# Charge Beside Grease: A Nanobody Meets an ArsR Family Regulator

A binder for this site has to satisfy two kinds of chemistry at once. One part of the surface is a helix rich in positive charge, with an acid set among its basic residues. Beside it lies a greasy patch of isoleucine, leucine and proline. Charges need opposite partners, and the patch needs something nonpolar to cover it.

The target is an ArsR family transcriptional regulator from a Thermoplasmata archaeon, possibly one domain of it, and the binder is a nanobody. Structures and outcomes alike are computed, not measured: a model generates each interface, and scoring it predicts the effect on binding. Numbering is sequential along each chain.

Target: MAKISLMGSIDDELELLERHIRMLRTLRENEPMGIIRLSEHLRIPQHKIRYSLRMLEKEGLIKPTPEGAICSPEAEKYIFELDEAIADAIVNLKRIRRMVRDSL

Starting binder: QVKLEESGGGLVQAGRSLRLSCAASEHTDFDFAMGWFRQAPGKERESVAVISWNGGYTSYADSVKGRFTISRDNAKKTLYLQMNSLKPEDTAVYYCAAGFWDGSPDTSWGQGTQVTVSS

Modelled complex:
Amino acid sequence: MAKISLMGSIDDELELLERHIRMLRTLRENEPMGIIRLSEHLRIPQHKIRYSLRMLEKEGLIKPTPEGAICSPEAEKYIFELDEAIADAIVNLKRIRRMVRDSL
Amino acid sequence: QVKLEESGGGLVQAGRSLRLSCAASEHTDFDFAMGWFRQAPGKERESVAVISWNGGYTSYADSVKGRFTISRDNAKKTLYLQMNSLKPEDTAVYYCAAGFWDGSPDTSWGQGTQVTVSS
């Protein structure tokens, strides 16, 4: 975990991304699920689950039902495409790290 | 927590229509899934209809499909239920709800509005 304030926002976004991936995987295997079941299954506080369900719905990755959330068909495509997006982010982070090292 | 207020209930004859409204508090962005539920005397609460945050997805109980329409006006922060061709079996207290309900404390419910359908 980075203690430097410049990295705090990035760490928060990575935590959120990991949570969303874990939630989508769990839903695919056990849907429908609501806040309580997701929170217990993932050991993540309910307020964080609620926030992430709202975000995933706005992205079109889940749909509401009376019994909880289910994955949309778009979620599988999103997961498969995510590997390339993460690879691109790693390239960008390596470039930025080199800039820091060149400044030493 | 979202504050919800239902209105539009009442006594109506079978075959007629009612429109329910649910107003959300002004301090919310109103960008979450919403639903209508109902509870008849001696029965458990059941889902009637749910709608996604932007209205792009809806789902209905089989007993109301083709008769009820859920909709939302996000600018007015208001949820609606248009109930046509009402039957005595539709008699219940109707509740609006926000969020992904499963008994979580974060689920917001209105106080309910009574709909009574007479023969």

The target's Arg50, Arg54, Glu57 and Lys58 lie on the charged helix, Ile35 and Ile36 on another helix, and Pro64 and Thr65 on a strand. The starting binder is the first incumbent.

## Around the charged helix

Quick question: does the variant D29S (CDR1) plus S52D (CDR2) make the binder bind the target better?

Result: No, predicted binding stays about the same, and the incumbent stands. Asp29 has a salt bridge with the target's Arg54; Ser29 has no steady contact. Residue 52 keeps its packing on Pro64 and, as Asp, also reaches Glu57, where two negative charges sit close together. The contacts don't show what offsets these apparent costs.

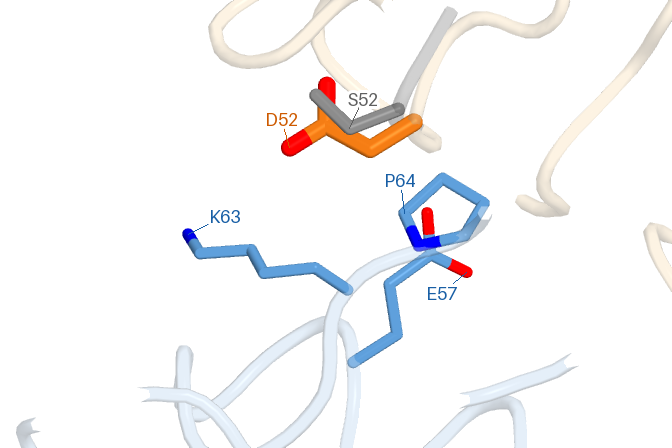
Close-up of S52D with target residues Glu57, Lys63 and Pro64 (old side chain gray, new one orange, target blue). These views use one predicted model apiece and draw its polar contacts as dashes; the text counts only contacts that most of the models share.

Is the variant A33V (CDR1) plus D102S (CDR3) an upgrade?

Result: No, a predicted downgrade, so the incumbent stays. There, Ala33 packs on Pro64 and its backbone hydrogen-bonds to Glu57. Asp102 packs on Gly34 and Ile36, and its side chain hydrogen-bonds to the backbone of Ile35 and Ile36. The variant's modelled placement is too uncertain to show which of these contacts survive.

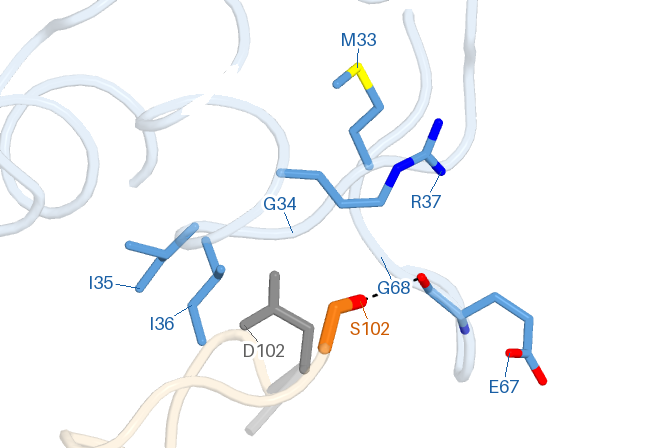
Close-up of D102S with target residues Met33 to Arg37, Glu67 and Gly68.

Which direction does the affinity for the target move with W53L (CDR2) plus D106Y (CDR3)?

Result: Downward, and by a lot, in the prediction; the incumbent is kept. Its Trp53 packs on Glu57 and Lys58 and makes a backbone hydrogen bond to Glu57, while Asp106 forms a salt bridge with Arg50. No trustworthy pose emerges for the variant. One likely cost is that Tyr106 has no negative charge to offer Arg50.

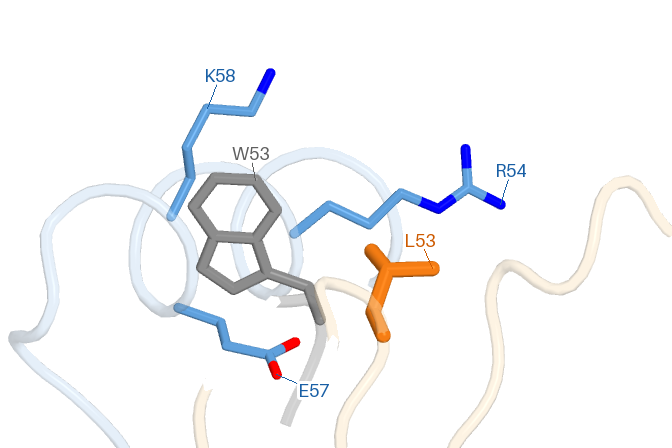
Close-up of W53L with target residues Arg54, Glu57 and Lys58.

Does the variant G99D plus T107V, both in CDR3, make the binder bind the target better?

Result: Yes, predicted binding goes up by a large margin, and both changes carry forward in a new incumbent. Gly99 and Thr107 have no steady contact. Asp99 packs on Arg50 and forms a salt bridge with Arg54, while Val107 only grazes Ile35 and Arg50. Opposite charges probably help at position 99, although the two changes are not tested apart. Asp31 loses its own salt bridge with Arg54.

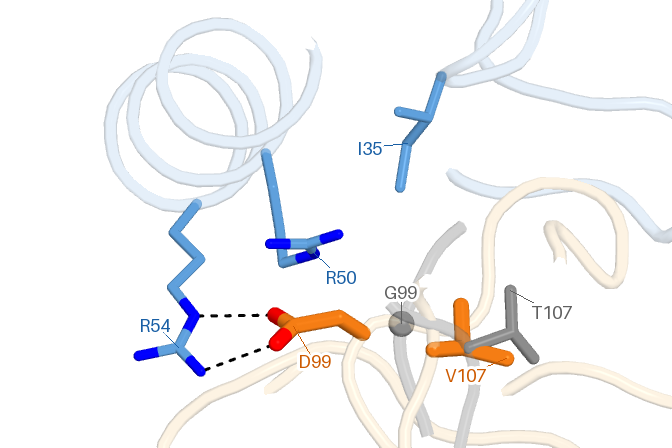
Close-up of G99D and T107V with target residues Ile35, Arg50 and Arg54.

Is the variant F32L plus A33P, both in CDR1, an upgrade?

Result: No, a large predicted downgrade; the incumbent remains. Leu32 still packs on Arg54, as Phe32 does, and Pro33 touches both Pro64 and Glu57. The losses appear elsewhere: Ser47 drops a hydrogen bond to the backbone of Pro66, and Ser59 no longer packs on Thr65. The contacts don't fully explain so large a fall.

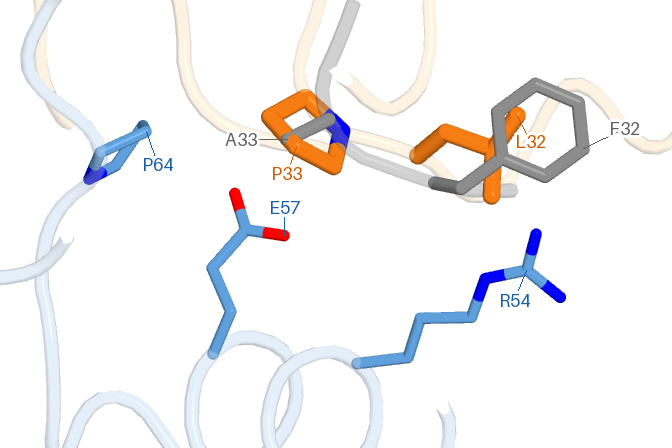
Close-up of A33P and F32L with target residues Arg54, Glu57 and Pro64.

Which direction does the predicted affinity move with W53H (CDR2) alone?

Result: Upward, and His53 joins the incumbent. Like Trp53, it packs on Glu57 and Lys58 and keeps the backbone hydrogen bond to Glu57. What it adds is a side-chain hydrogen bond to Glu57. A polar ring therefore seems to suit this acidic spot better than a larger, mostly nonpolar one.

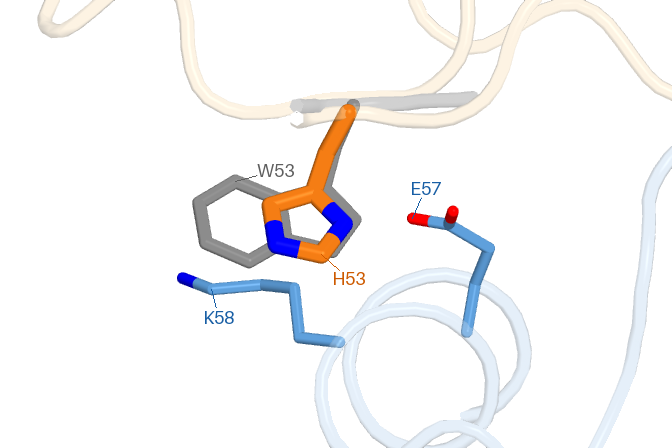
Close-up of W53H with target residues Glu57 and Lys58.

## The Pro64 edge

Does Y57G (CDR2) make the binder bind the target better?

Result: No, it is predicted to bind far worse, so the incumbent keeps Tyr57. That side chain packs on Lys63 and Pro64; glycine, with no side chain to offer, has no steady contact. Ser104 gains a hydrogen bond to Arg50, which does not make up the difference. The lost aromatic cover is the likely cause.

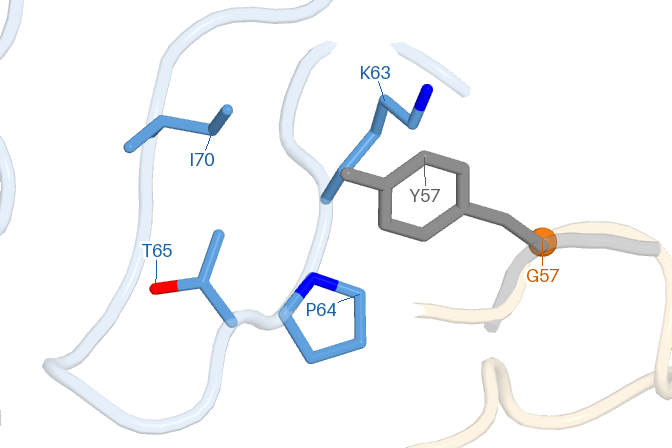
Close-up of Y57G with target residues Lys63, Pro64, Thr65 and Ile70.

Is the variant A33P (CDR1) plus Y57G (CDR2) an upgrade?

Result: No, a predicted downgrade, and the incumbent holds. Pro33 packs on Glu57 and Pro64 just as Ala33 does, but Gly57 again leaves Lys63 and Pro64 uncovered. Asp99 gains a salt bridge with Arg50. That may soften the loss, which is smaller than with Y57G alone.

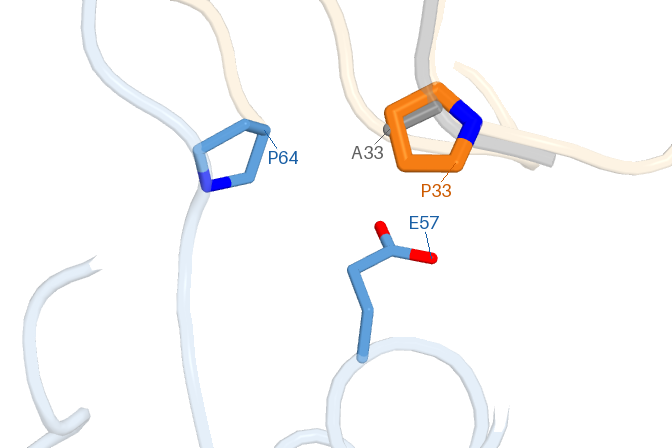
Close-up of A33P with target residues Glu57 and Pro64.

Which direction does the affinity move with F32Q (CDR1) plus Y57W (CDR2)?

Result: Upward, by prediction, and both changes enter the incumbent. Gln32 keeps the packing on Arg54. Trp57 keeps the packing on Lys63 and Pro64, and its side chain adds a hydrogen bond to the backbone of Pro64. That extra bond is a plausible source of the gain, but the pair is not separated.

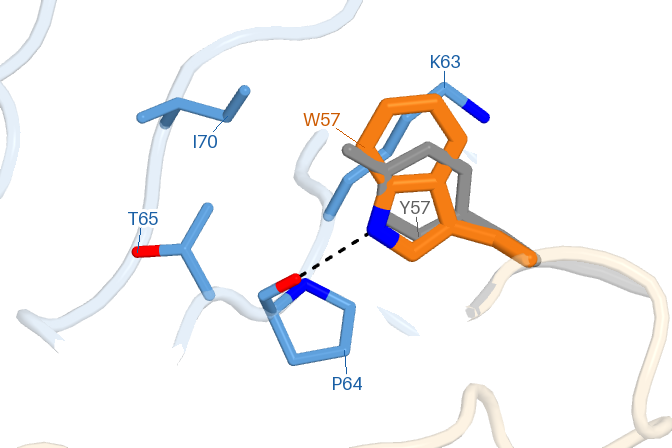
Close-up of Y57W with target residues Lys63, Pro64, Thr65 and Ile70.

Quick question: does A33P (CDR1), on its own, make the binder bind better?

Result: No, it is predicted to bind worse, and Ala33 stays in the incumbent. Alanine packs on Glu57 and Pro64; proline keeps only Glu57. Asp102 also stops packing on Ile36. The bulkier residue may simply fit this close spot less well.

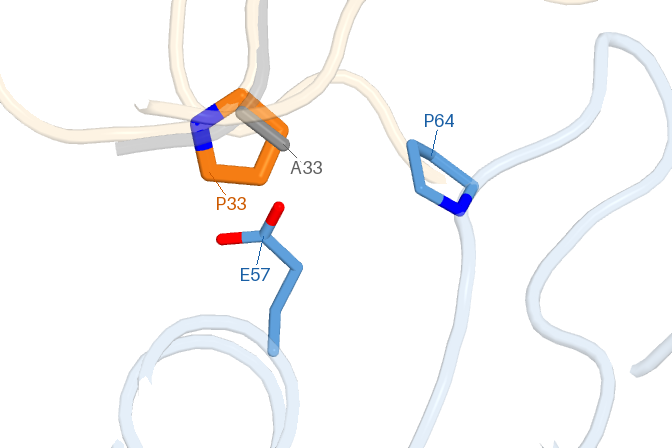
Close-up of A33P with target residues Glu57 and Pro64.

## The Ile35–Ile36 side

Is the variant S59I (CDR2) plus D102E (CDR3) an upgrade?

Result: No, a predicted downgrade; the incumbent stands. Ile59 keeps Thr65 and adds Pro66. Asp102 hydrogen-bonds to the backbone of Ile35, Ile36 and Arg37, whereas Glu102 bonds to that of Gly34 and Arg37 and no longer packs on either isoleucine. The charge is unchanged, so the longer side chain is the likelier problem at 102.

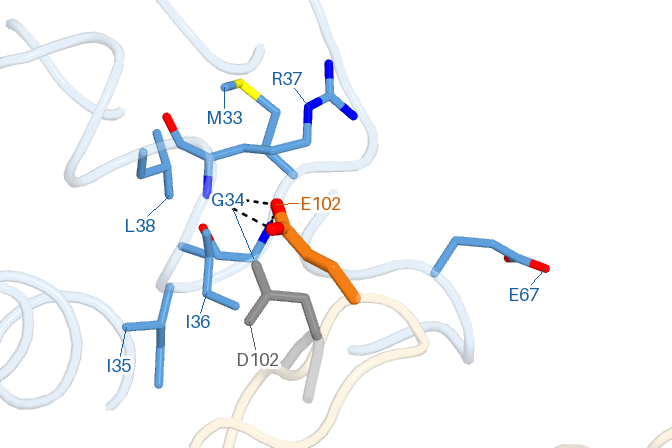
Close-up of D102E with target residues Met33 to Leu38 and Glu67.

Which direction does the predicted affinity move with V50Y (CDR2) plus D102Y (CDR3)?

Result: Downward, by a large step, leaving the incumbent in place. Its Val50 packs on Pro64, Thr65 and Pro66, and its Asp102 holds the backbone from Ile35 to Arg37. The variant's pose cannot be trusted, so the fate of these contacts is unclear. Both tyrosines are much larger than the residues they replace, which may be hard to accommodate.

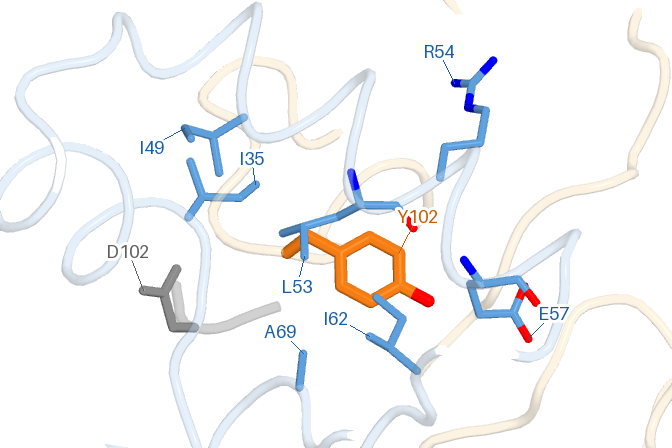
Close-up of D102Y, laid onto the earlier design's pose, with target residues Ile35, Ile49, Leu53, Arg54, Glu57, Ile62 and Ala69.

Does the variant H53V (CDR2) plus D99N (CDR3) make the binder bind the target better?

Result: No, it is predicted to bind far worse, and the incumbent is unchanged. Val53 keeps its packing and the backbone hydrogen bond to Glu57 but loses the side-chain one. Asn99, lacking a charge, gives up the salt bridge with Arg54 and barely reaches it. The whole pose also shifts, so the loss cannot be pinned on either change.

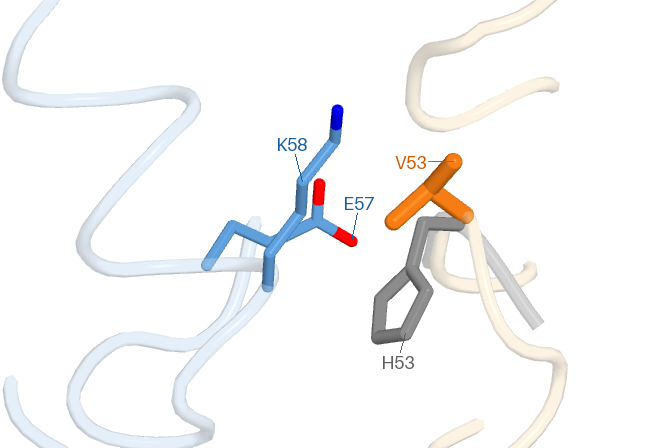
Close-up of H53V with target residues Glu57 and Lys58.

Is the variant D102W plus D106M, both in CDR3, an upgrade?

Result: No, a predicted downgrade, so the incumbent keeps both aspartates. Trp102 only brushes Ile35 and Ile36 and makes none of Asp102's hydrogen bonds. Met106 has no steady contact where Asp106 has a salt bridge with Arg50. Losing acidic groups at both places probably matters.

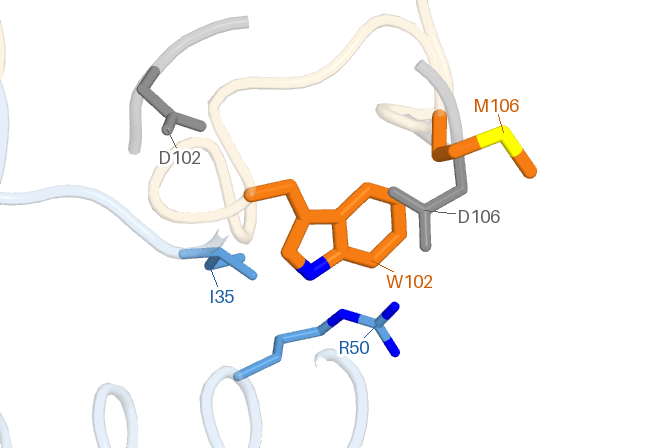
Close-up of D102W and D106M, the old binder laid onto the new pose, with target residues Ile35 and Arg50.

## CDR2 and its neighbors

Which direction does the affinity move with H53N plus S59N, both in CDR2?

Result: Downward, far down in the prediction; the incumbent stays. Asn53 keeps the backbone hydrogen bond to Glu57 but loses the side-chain one and the packing on Lys58. Asn59 still packs on Thr65 and adds Pro66. Asparagine is polar but smaller than histidine, which may explain its shorter list of contacts.

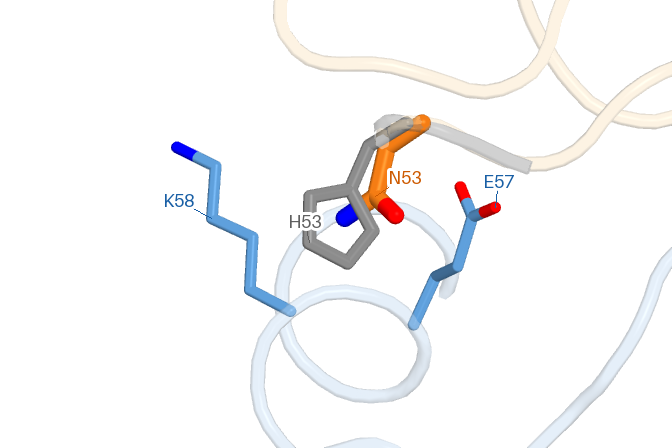
Close-up of H53N with target residues Glu57 and Lys58.

Does the variant A33L (CDR1) plus D99Q (CDR3) make the binder bind better?

Result: No, much worse binding is predicted, and the incumbent remains. Its Ala33 packs on Glu57 and Pro64, and its Asp99 packs on Arg50 and pairs with Arg54. The variant has no dependable pose to compare. Still, uncharged Gln99 cannot form a salt bridge.

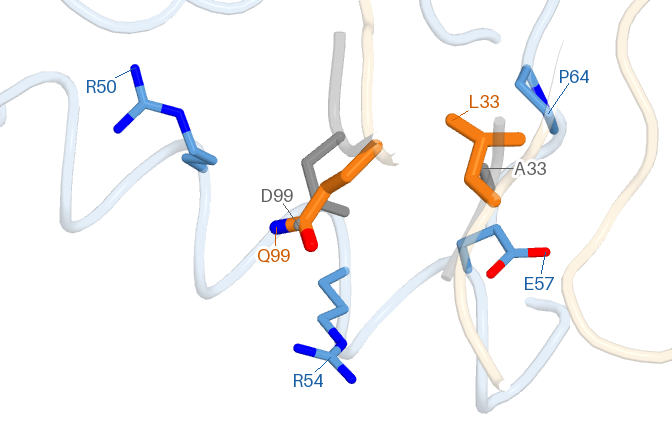
Close-up of D99Q and A33L with target residues Arg50, Arg54, Glu57 and Pro64.

Is the variant V50M (CDR2) plus V107E (CDR3) an upgrade?

Result: No, more of a sidegrade by prediction, so the incumbent is kept. Met50 packs on Pro64, Thr65 and Pro66, exactly as Val50 does. Glu107 gains a salt bridge with Arg50. That may add little because Asp106 already pairs with the same arginine.

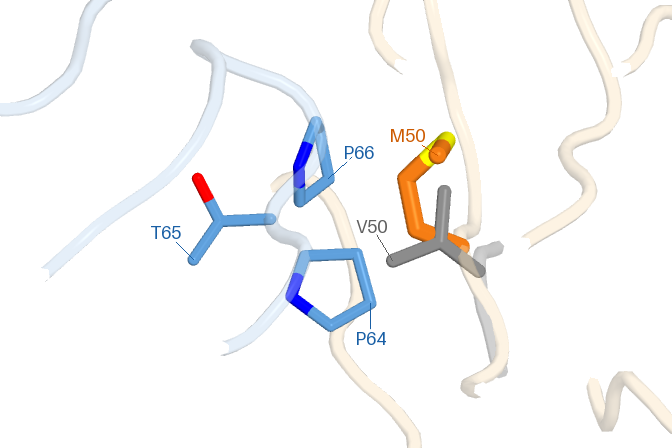
Close-up of V50M with target residues Pro64, Thr65 and Pro66.

Which direction does the predicted affinity move with F100P plus G103T, both in CDR3?

Result: Upward, and both changes enter the incumbent. The contacts don't say why. Phe100 has no steady contact in this incumbent, and Pro100 only grazes Thr65; Gly103 grazes Ile36, and Thr103 has no steady contact. Nearby, Ser104 gains packing on Ile36 while Asp102 loses it, and Ala33 lets go of Pro64.

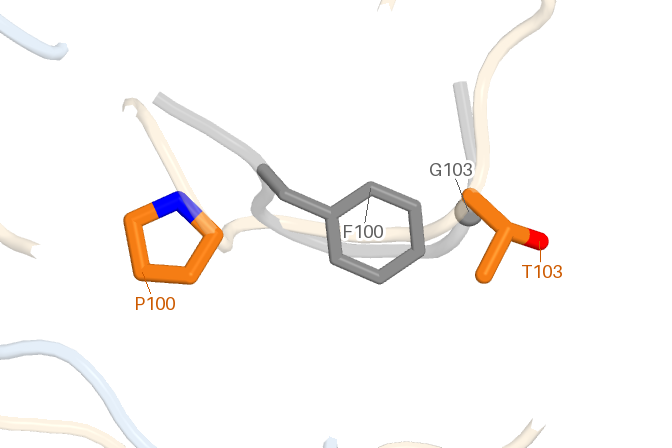
Close-up of F100P and G103T, with no target residue close enough to be drawn.

Does S52T (CDR2) make the binder bind the target better?

Result: No, predicted binding stays about the same, and Ser52 remains. Serine lightly touches Glu57 and Pro64; threonine, slightly larger, packs on both. The firmer contact brings no predicted gain.

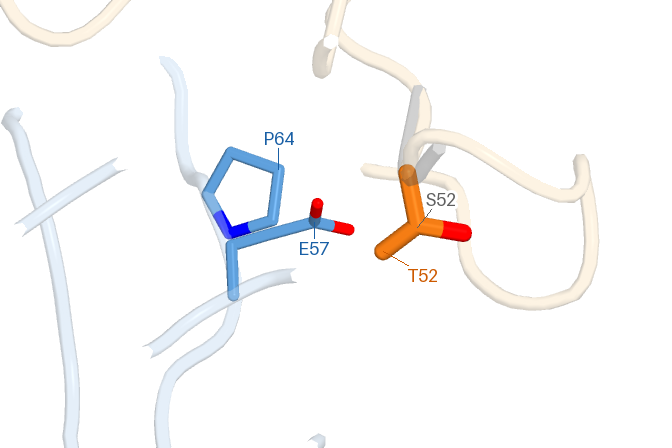
Close-up of S52T with target residues Glu57 and Pro64.

## The best design

The overall best is the incumbent carrying G99D, T107V, W53H, F32Q, Y57W, F100P and G103T. It is predicted to bind far better than the start. In its model Trp101 covers the greasy patch of Leu53, Ile62, Pro64 and Ala69, much of which Phe100 covers in the starting model.

Final binder: QVKLEESGGGLVQAGRSLRLSCAASEHTDFDQAMGWFRQAPGKERESVAVISHNGGWTSYADSVKGRFTISRDNAKKTLYLQMNSLKPEDTAVYYCAADPWDTSPDVSWGQGTQVTVSS

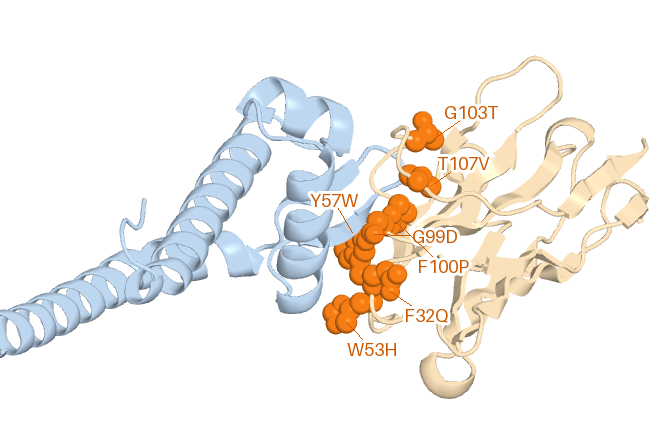
The whole final complex, target pale blue and binder pale orange, with the side chains that differ from the start as orange spheres.

## What this target wants from a binder

The predictions favor acids facing the target's arginines. Asp99 serves Arg50 and Arg54, and Asp106 serves Arg50; uncharged replacements at either position appear only in losing variants, though always beside another change. Asp102 suits the backbone at Ile35 and Ile36. Serine, glutamate, tyrosine and tryptophan all fare worse there, again always in pairs.

Position 53 favors histidine, which meets Glu57 through both backbone and side chain. Its gain over tryptophan is isolated, while leucine, valine and asparagine appear only in paired variants that fall far. Position 57 needs an aromatic ring over Lys63 and Pro64: removing it alone is very costly, and tryptophan looks at least as good as tyrosine.

Position 33 is best kept small. Proline loses on its own, and valine and leucine lose in company. Positions 50 and 52 tolerate modest changes, such as methionine and threonine, without predicted gain. What to avoid, then, is neutralizing the acids near the arginines, stripping the ring from position 57 and adding bulk at position 33. The benefit of F100P plus G103T is best treated as unexplained.